# Nanobody mutations against GDSL esterase/lipase EXL3

Target, EXL3 from Triticinae (possibly a single domain): MLQTATSSTGQLELFLEYKERLRTLVGEEEMTRVISEGIYFTVMGANDLANNYFAIPLRRHQYDLPSYVKFLVSSAVNFTMKLNDMGAKKIAFIGIPPIGCCPSQRELGSRECEPMRNQAANLFNSEIEKEIHRLDAEQNVQGSKFIYLDIYYNLLDLIQRPGFYDFKEVTEGCCGSTVLNAAIFIKNHPACPNAYDYIFWDSFHPTEKAYNIVVDKLFQQNMQYLM

Starting nanobody, numbered sequentially like the target: QVQLVESGGGLVQAGGSLRLSCAASGFTFSSHDMHWYRQAPGKEREWVAAIRFGDGSTHYADSVKGRFTISRDNAKNTVYLQMNSLKPEDTAVYYCNVRIYKRGRGLVDYWGQGTQVTVSS

In silico complex, binder last:
């Protein structure tokens, strides 16, 4: 496993530590106000599909794809609900990007987006979107707001129409296209002088430019629901 | 329903100008990028220009840069393409395009019926 991540339980523990430090600085009442007025962005699922399900056959032997997606969605919903129970009132769930279009996940020969990974992302996104909307409907009377942010199609738009956004390179990462390149060369990474031309920084992550464009689209599309 | 209606095409002499309009309805115009494409006989449809929502930044294909200007009027739900210094190779049907997120379907492209631009030598 080349993936490292703080578990969902570990992330909730960090949030509790943050709340306690805030309470010590500003008192209980002000801490509660700050936590409830903040907007919380959650990102879950992409690494689990790319690195755990598709990259290593063990997961595919343990689960069919719908069952694995259901497990991931259930975990994400549980995390989202716990975050809300802890005082977060405005929660935005960011869906999974088109992971089959990441440099490390593309078809080897053709370099086309790999369709099974994108289908898995779409299945997760469809299920989590339903759950986020359900939570929003159920918790709205309590003053909570839950929104779903569709990074999948907004990033895919850059990939499909790169000239519109002044990108020249879609299929390869500026700093390498394989997971091994990212893992081995991080400390001694050569300068990536043309990052502005690339959608992807490395084998898996968008460049700052690509990210800013997608964030602008998501914000404009969804800002009214968080106000 | 989503509708895009292009207008303003016609016959013009080389070096002339035309202004295309695309009237949009059925979606929140101010929150969507708008595009112009064109298709010459026997060729594939090609991208010409785009204007983003939000910052309103504009982008052009190399073949039209400096000659064409895309603009939008959010109050009128209309996107424009000002075409100057027209060349015979600009002869094509010009299409307005919007890509809209539809829950359950993803990004869906909508096209107008197009407006013919003919540039005579």
């Amino acid at each position: 496993m080349l993936q490292t991540a703080t578990s969902s339980t570990g992330q909730l523990e960090l949030f509790l530590e943050y709340k306690e430090r805030l309470r010590t600085l500003v008192g209980e009442e002000e801490m509660t106000r700050v936590i409830s007025e903040g907007i919380y962005f959650t990102v879950m699922g992409a690494n689990d599909l790319a690195n755990n399900y598709f990259a290593i056959p063990l997961r595919r032997h343990q689960y069919d794809l719908p069952s694995y997606v259901k497990f991931l969605v259930s975990s994400a919903v549980n995390f989202t609900m716990k975050l809300n129970d802890m005082g977060a009132k405005k929660i935005a769930f960011i869906g999974i990007p088109p992971i089959g279009c990441c440099p490390s996940q593309r078809e080897l020969g053709s370099r086309e987006c790999e369709p099974m990974r994108n289908q898995a992302a779409n299945l997760f996104n469809s299920e989590i979107e339903k759950e986020i909307h359900r939570l929003d409907a159920e918790q709205n009377v309590q003053g909570s707001k839950f929104i779903y942010l569709d990074i999948y199609y907004n990033l895919l738009d850059l990939i499909q129409r790169p000239g519109f956004y002044d990108f020249k390179e879609v299929t390869e990462g500026c700093c390498g296209s394989t997971v091994l390149n990212a893992a081995i060369f991080i400390k001694n990474h050569p300068a990536c002088p043309n990052a502005y031309d690339y959608i992807f920084w490395d084998s898996f992550h968008p460049t700052e430019k690509a990210y800013n464009i997608v964030v602008d689209k998501l914000f404009q599309q969804n800002m009214q629901y968080l106000m | 329903q989503v509708q895009l209606v292009e207008s303003g095409g016609g016959l013009v002499q080389a070096g002339g100008s035309l202004r295309l309009s695309c009237a949009a309805s059925g979606f929140t115009f101010s929150s969507h990028d708008m595009h112009w494409y064109r298709q010459a006989p026997g060729k594939e449809r090609e991208w010409v220009a785009a204007i983003r929502f939000g910052d309103g930044s504009t982008h052009y294909a190399d073949s039209v840069k400096g000659r064409f200007t895309i603009s939008r009027d959010n109050a009128k739900n209309t996107v424009y393409l000002q075409m100057n210094s027209l060349k015979p190779e600009d002869t094509a049907v010009y299409y307005c395009n919007v890509r809209i997120y539809k829950r359950g379907r993803g990004l869906v492209d909508y096209w107008g019926q197009g407006t013919q631009v003919t540039v005579s030598s």

All structures and outcomes are computed rather than measured, with binding predicted from the score a model gives each interface.

## Design 1: His59→Ser

What does a small hydroxyl side chain do at this CDR2 position?

Prediction: The design is level with the reference, the best so far, which for now remains the starting nanobody. Like histidine, serine packs against target Phe164 and hydrogen-bonds to its backbone and to target Asp166, so the ring seems dispensable.

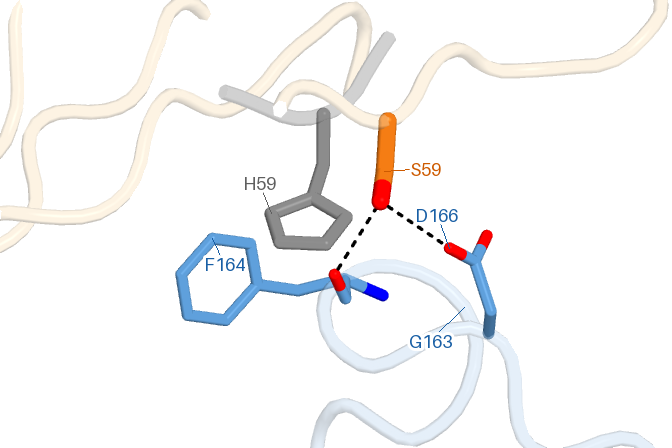
His59→Ser beside target Gly163, Phe164 and Asp166, with the old side chain gray, the new one orange and the target's residues blue. Here and below, any dashes link polar atoms that lie close in one sampled model; the description keeps to bonds found in a majority of the models.

## Design 2: Tyr101→Gly

What follows from removing this CDR3 side chain?

Prediction: The design is inferior by the score and is dropped. Tyr101 rests against target Asp150, whereas the glycine variant cannot be placed reliably. Lost contact surface or a floppier loop could be responsible.

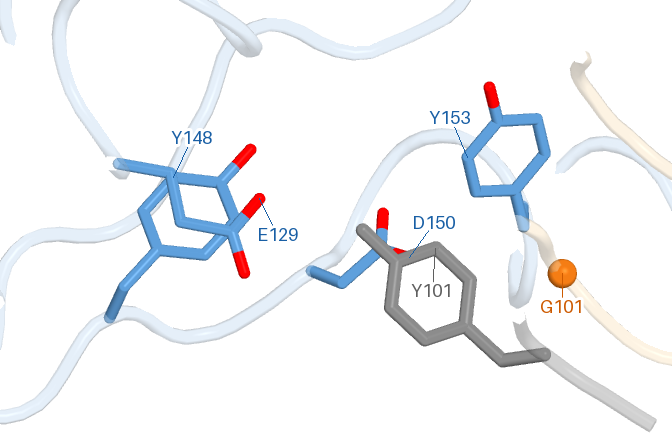
Tyr101→Gly with target Glu129, Tyr148, Asp150 and Tyr153.

## Design 3: Gly106→Asp

How does an acidic residue fare here in CDR3?

Prediction: A predicted loss leaves the reference unchanged. Gly106 only grazes target Tyr153, and with aspartate the binding mode becomes uncertain. That faint contact explains little, though the loop may need glycine's small size or backbone freedom.

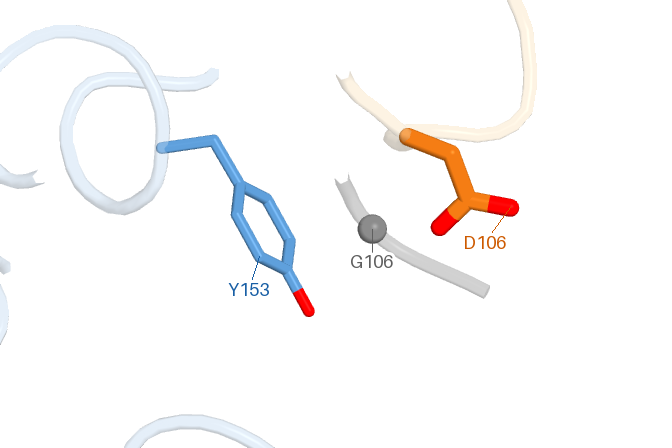
Gly106→Asp near target Tyr153.

## Design 4: Leu107→Tyr

What happens when this CDR3 leucine becomes aromatic?

Prediction: The design is superior by the score and becomes the reference. Leucine packs against target Tyr153 and Asp157. Tyrosine keeps both contacts, adds packing on Asn154, and hydrogen-bonds to the target's Asn154, Lys217 and Gln221.

A ring with a polar tip appears to suit this partly polar helical surface. The predicted gain comes even though binder Asp33 loses its salt bridge to target Lys217 and binder Phe53 loses some packing.

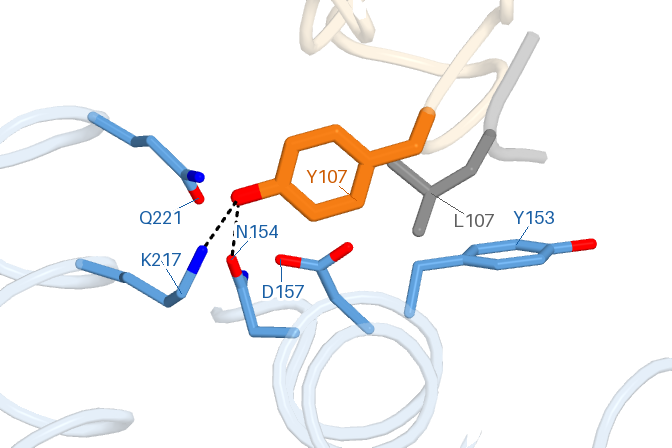
Leu107→Tyr among target Tyr153, Asn154, Asp157, Lys217 and Gln221.

## Design 5: Arg99→Gln

What is the effect of neutralizing this CDR3 charge?

Prediction: The result is a large predicted loss, so arginine stays. Arg99 forms a salt bridge with target Asp157, hydrogen-bonds to target Gln160 and lies against target Arg161 despite their like charges. The glutamine variant has no dependable pose. Shorter and uncharged, glutamine cannot supply the salt bridge, which probably matters more than any relief from repulsion.

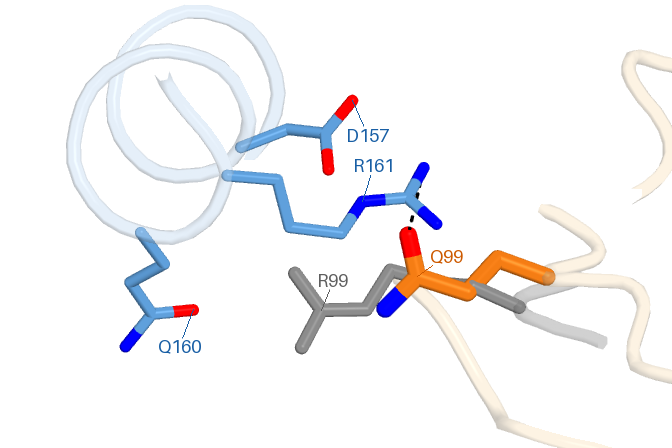
Arg99→Gln with target Asp157, Gln160 and Arg161.

## Design 6: Tyr101→Asn

How does an amide compare with tyrosine in this part of CDR3?

Prediction: It is far inferior by the score and is discarded. In the current reference, Tyr101 hydrogen-bonds to target Asp150 and packs against both Asp150 and Gln221. With asparagine, the model finds no convincing arrangement. Taken with the glycine result, this suggests a need for tyrosine's reach and broad ring.

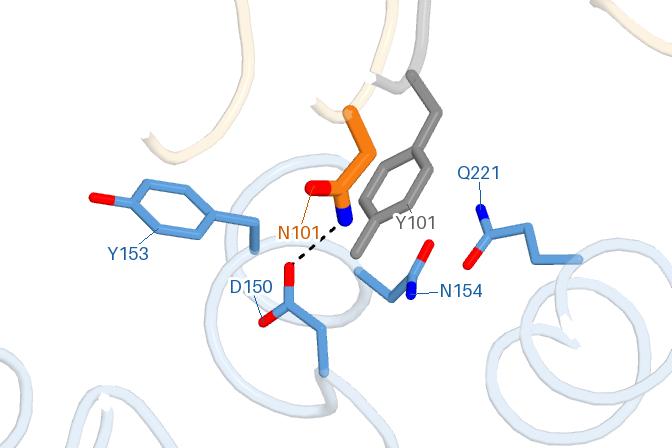
Tyr101→Asn with target Asp150, Tyr153, Asn154 and Gln221.

## Design 7: Tyr107→Phe

What changes when this CDR3 ring has no hydroxyl?

Prediction: There is a predicted loss, and tyrosine is kept. Phenylalanine still packs on target Tyr153, Asn154 and Asp157, but the hydrogen bonds to Asn154, Lys217 and Gln221 disappear. Since only the hydroxyl differs, those bonds probably account for much of tyrosine's advantage.

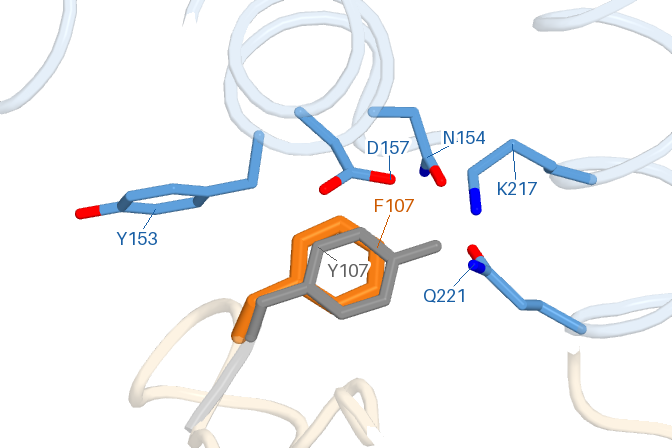
Tyr107→Phe among target Tyr153, Asn154, Asp157, Lys217 and Gln221.

## Design 8: His32→Gln + His59→Ser

What comes of replacing histidines in CDR1 and CDR2 together?

Prediction: The pair brings a predicted gain, and both mutations enter the reference. Neither histidine nor glutamine at binder position 32 makes lasting contact with the target. Ser59 now only brushes target Phe164, giving up histidine's hydrogen bonds to that residue's backbone and to Asp166. Binder Tyr37, Asn97 and Asp109 also lose polar links to target Arg161.

These contacts do not explain the outcome. His59→Ser was neutral in an earlier background and His32→Gln is untested alone, so neither can take the credit.

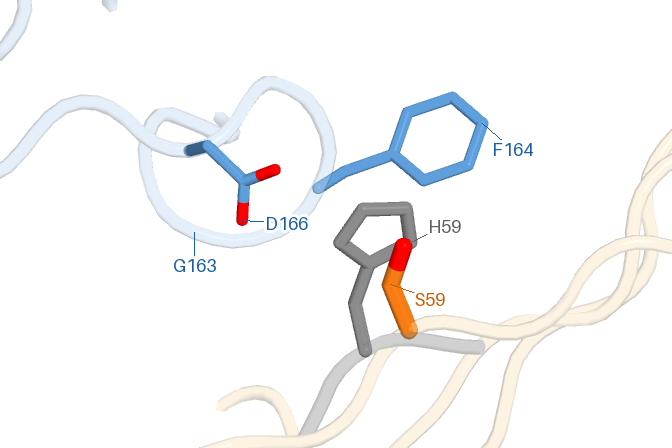
His59→Ser near target Gly163, Phe164 and Asp166.

## Design 9: Ala50→Arg + Arg99→Leu

What if CDR2 gains an arginine while CDR3 gives one up?

Prediction: The design is far inferior by the score, and neither mutation is retained. In the reference, Ala50 packs on target Phe164, while Arg99 engages target Asp157, Gln160 and Arg161. The variant has no trustworthy pose. Leucine cannot form the salt bridge, and Arg50 may crowd the target's ring, but the two effects cannot be separated.

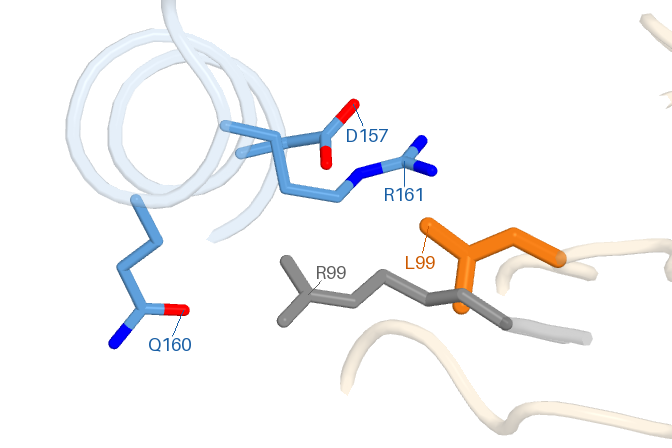
Arg99→Leu with target Asp157, Gln160 and Arg161.

## Design 10: Ala50→Gly

What does trimming one methyl group from CDR2 do?

Prediction: Superior by the score, this design takes over as the reference. Alanine presses against target Phe164, while glycine hardly reaches it. Binder Ser59, however, now packs on Phe164 and hydrogen-bonds to its backbone, and binder Asn97 regains its hydrogen bond to target Arg161. The extra room may let the target's helix settle more favorably against neighboring binder residues.

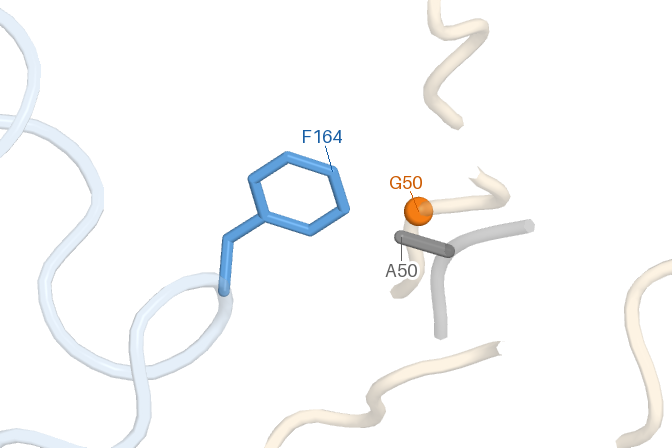
Ala50→Gly beside target Phe164.

## Design 11: Asp33→Trp + Tyr107→Leu

How do a tryptophan in CDR1 and a leucine in CDR3 fare together?

Prediction: They give a large predicted loss, and the reference stands. Asp33 packs on target Phe164, and Tyr107 both packs and hydrogen-bonds around target Asn154. The variant's placement is unreliable. Leucine was already inferior at 107 and tryptophan may be too bulky beside Phe164, but each mutation's share is unknown.

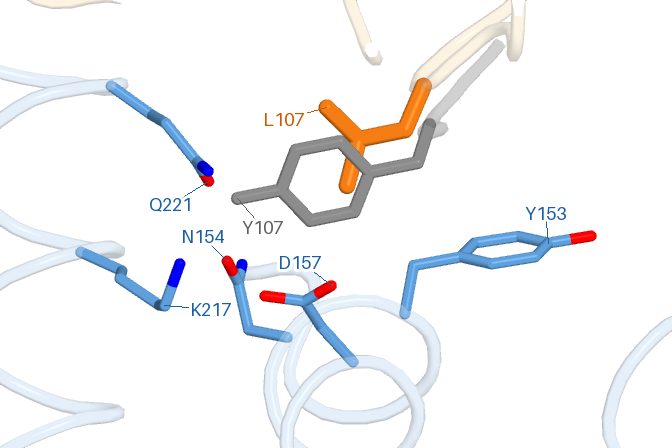
Tyr107→Leu, laid onto the earlier design's pose, with target Tyr153, Asn154, Asp157, Lys217 and Gln221.

## Design 12: Gly50→Val

What does a branched hydrophobic side chain do at this CDR2 site?

Prediction: Valine is far inferior by the score, so glycine remains. Like glycine, it makes only marginal contact with target Phe164. Binder Asp33 loses its packing on Phe164 and binder His35 parts from target Arg161, while new contacts form with the target's Asp166, Gln220 and Asn222. Added bulk may shift the interface, consistent with glycine also outperforming alanine.

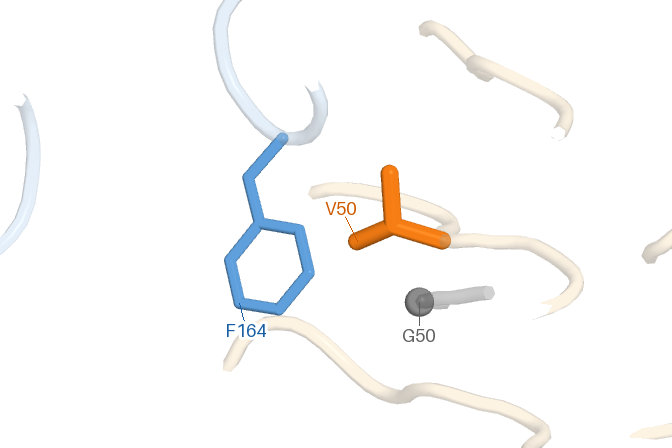
Gly50→Val beside target Phe164.

## Design 13: His35→Val

What happens when this CDR1 position becomes nonpolar?

Prediction: The score is essentially unchanged, and the reference keeps histidine. Valine preserves the packing on target Phe164 but loses histidine's packing and hydrogen bond with target Arg161. Binder Asn97 also lets go of Arg161, while binder Ser59 gains a hydrogen bond to target Asp166. These links to Arg161, a loop residue, therefore look expendable.

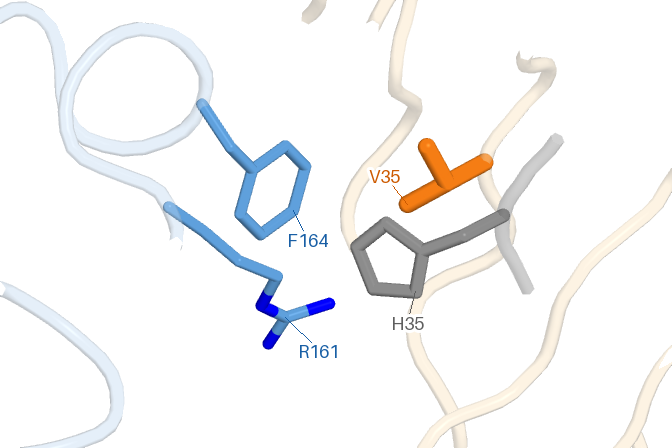
His35→Val with target Arg161 and Phe164.

## Design 14: Arg105→Glu

What is the effect of reversing this CDR3 charge?

Prediction: The design ties with the reference and is not adopted. Both arginine and glutamate merely skim target Tyr153. With no close partner on the target, the charge here seems to matter little.

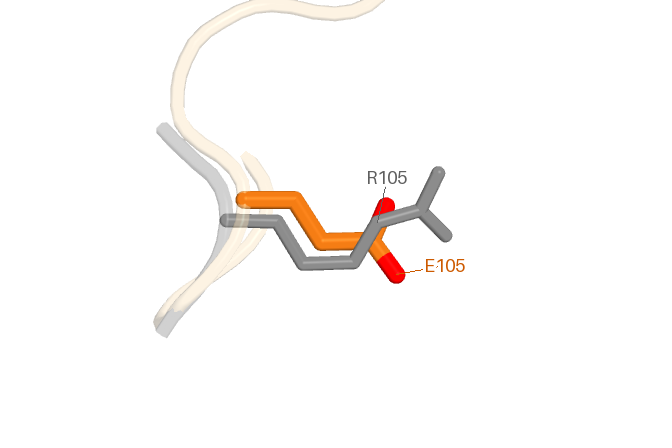
Arg105→Glu, with no target residue near enough to be drawn.

## Design 15: Arg103→Tyr

How does an aromatic ring compare with this CDR3 arginine?

Prediction: The swap is a predicted loss, so Arg103 stays. Arginine hydrogen-bonds to target His133 and packs against both His133 and Tyr225. Tyrosine retains only the Tyr225 contact, suggesting that arginine's long, flexible side chain is better at spanning the two helical residues.

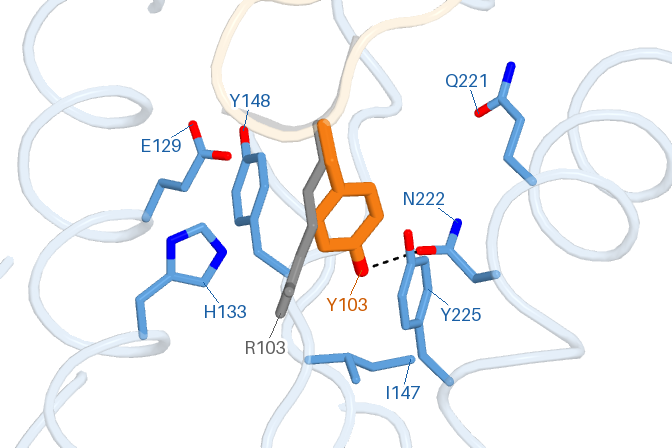
Arg103→Tyr among target residues including Glu129, His133 and Tyr225.

## Design 16: Arg52→Lys

What follows from exchanging one basic residue for another in CDR2?

Prediction: With no clear predicted gain or loss, the reference is retained. Lysine still packs on target Phe164 but lacks arginine's hydrogen bond to its backbone. Binder Arg103 also loses its hydrogen bond to target His133. Neither bond seems essential, so Arg103 may owe its value more to packing.

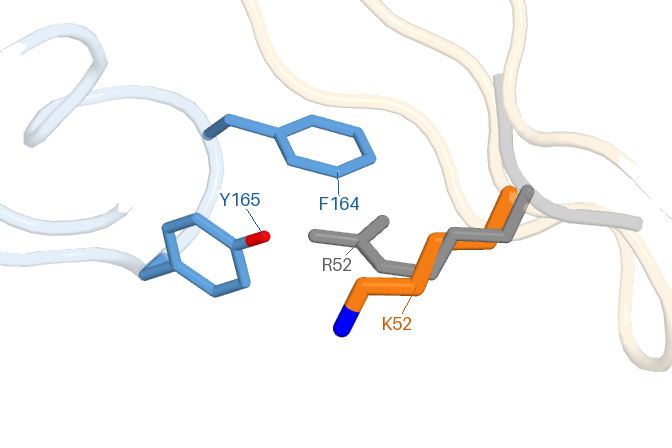
Arg52→Lys near target Phe164 and Tyr165.

## The final design

The best overall is design 10, carrying His32→Gln + Ala50→Gly + His59→Ser + Leu107→Tyr. It is far superior to the starting nanobody by the score, and its interface is predicted with confidence.

Final sequence: QVQLVESGGGLVQAGGSLRLSCAASGFTFSSQDMHWYRQAPGKEREWVAGIRFGDGSTSYADSVKGRFTISRDNAKNTVYLQMNSLKPEDTAVYYCNVRIYKRGRGYVDYWGQGTQVTVSS

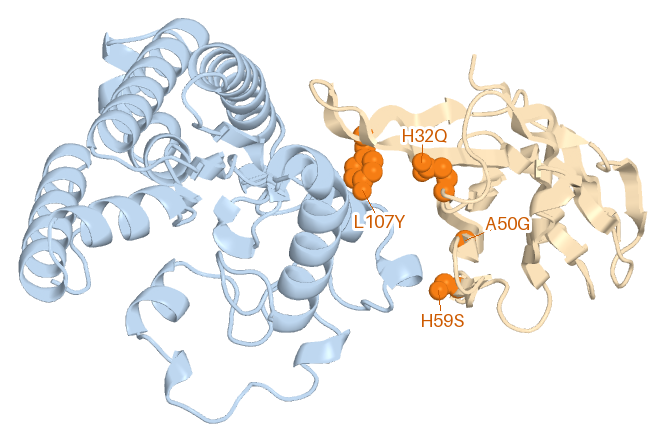
The whole final complex, with the target pale blue, the binder pale orange and the side chains that differ from the start as orange spheres.

## What this target wants from a binder

The predictions favor a CDR3 with long side chains that combine packing and polar contacts. Binder position 99 prefers arginine, paired with target Asp157. Position 101 prefers tyrosine against target Asp150 and Gln221, and position 103 prefers arginine across target His133 and Tyr225. At 107, tyrosine supplies a ring to pack on target Tyr153 and a hydroxyl for the polar patch of Asn154, Lys217 and Gln221.

A second patch centers on target Phe164, surrounded by binder Asp33, His35, Trp47, Arg52 and Ser59. Here the predictions favor leaving space, with glycine at binder position 50. They tolerate valine at 35, lysine at 52 and, away from this patch, either charge at 105.

The changes to avoid, by these predictions, are added bulk at binder position 50, loss of the charge at 99, a small residue at 101, tyrosine at 103, aspartate at 106 and removal of the hydroxyl at 107.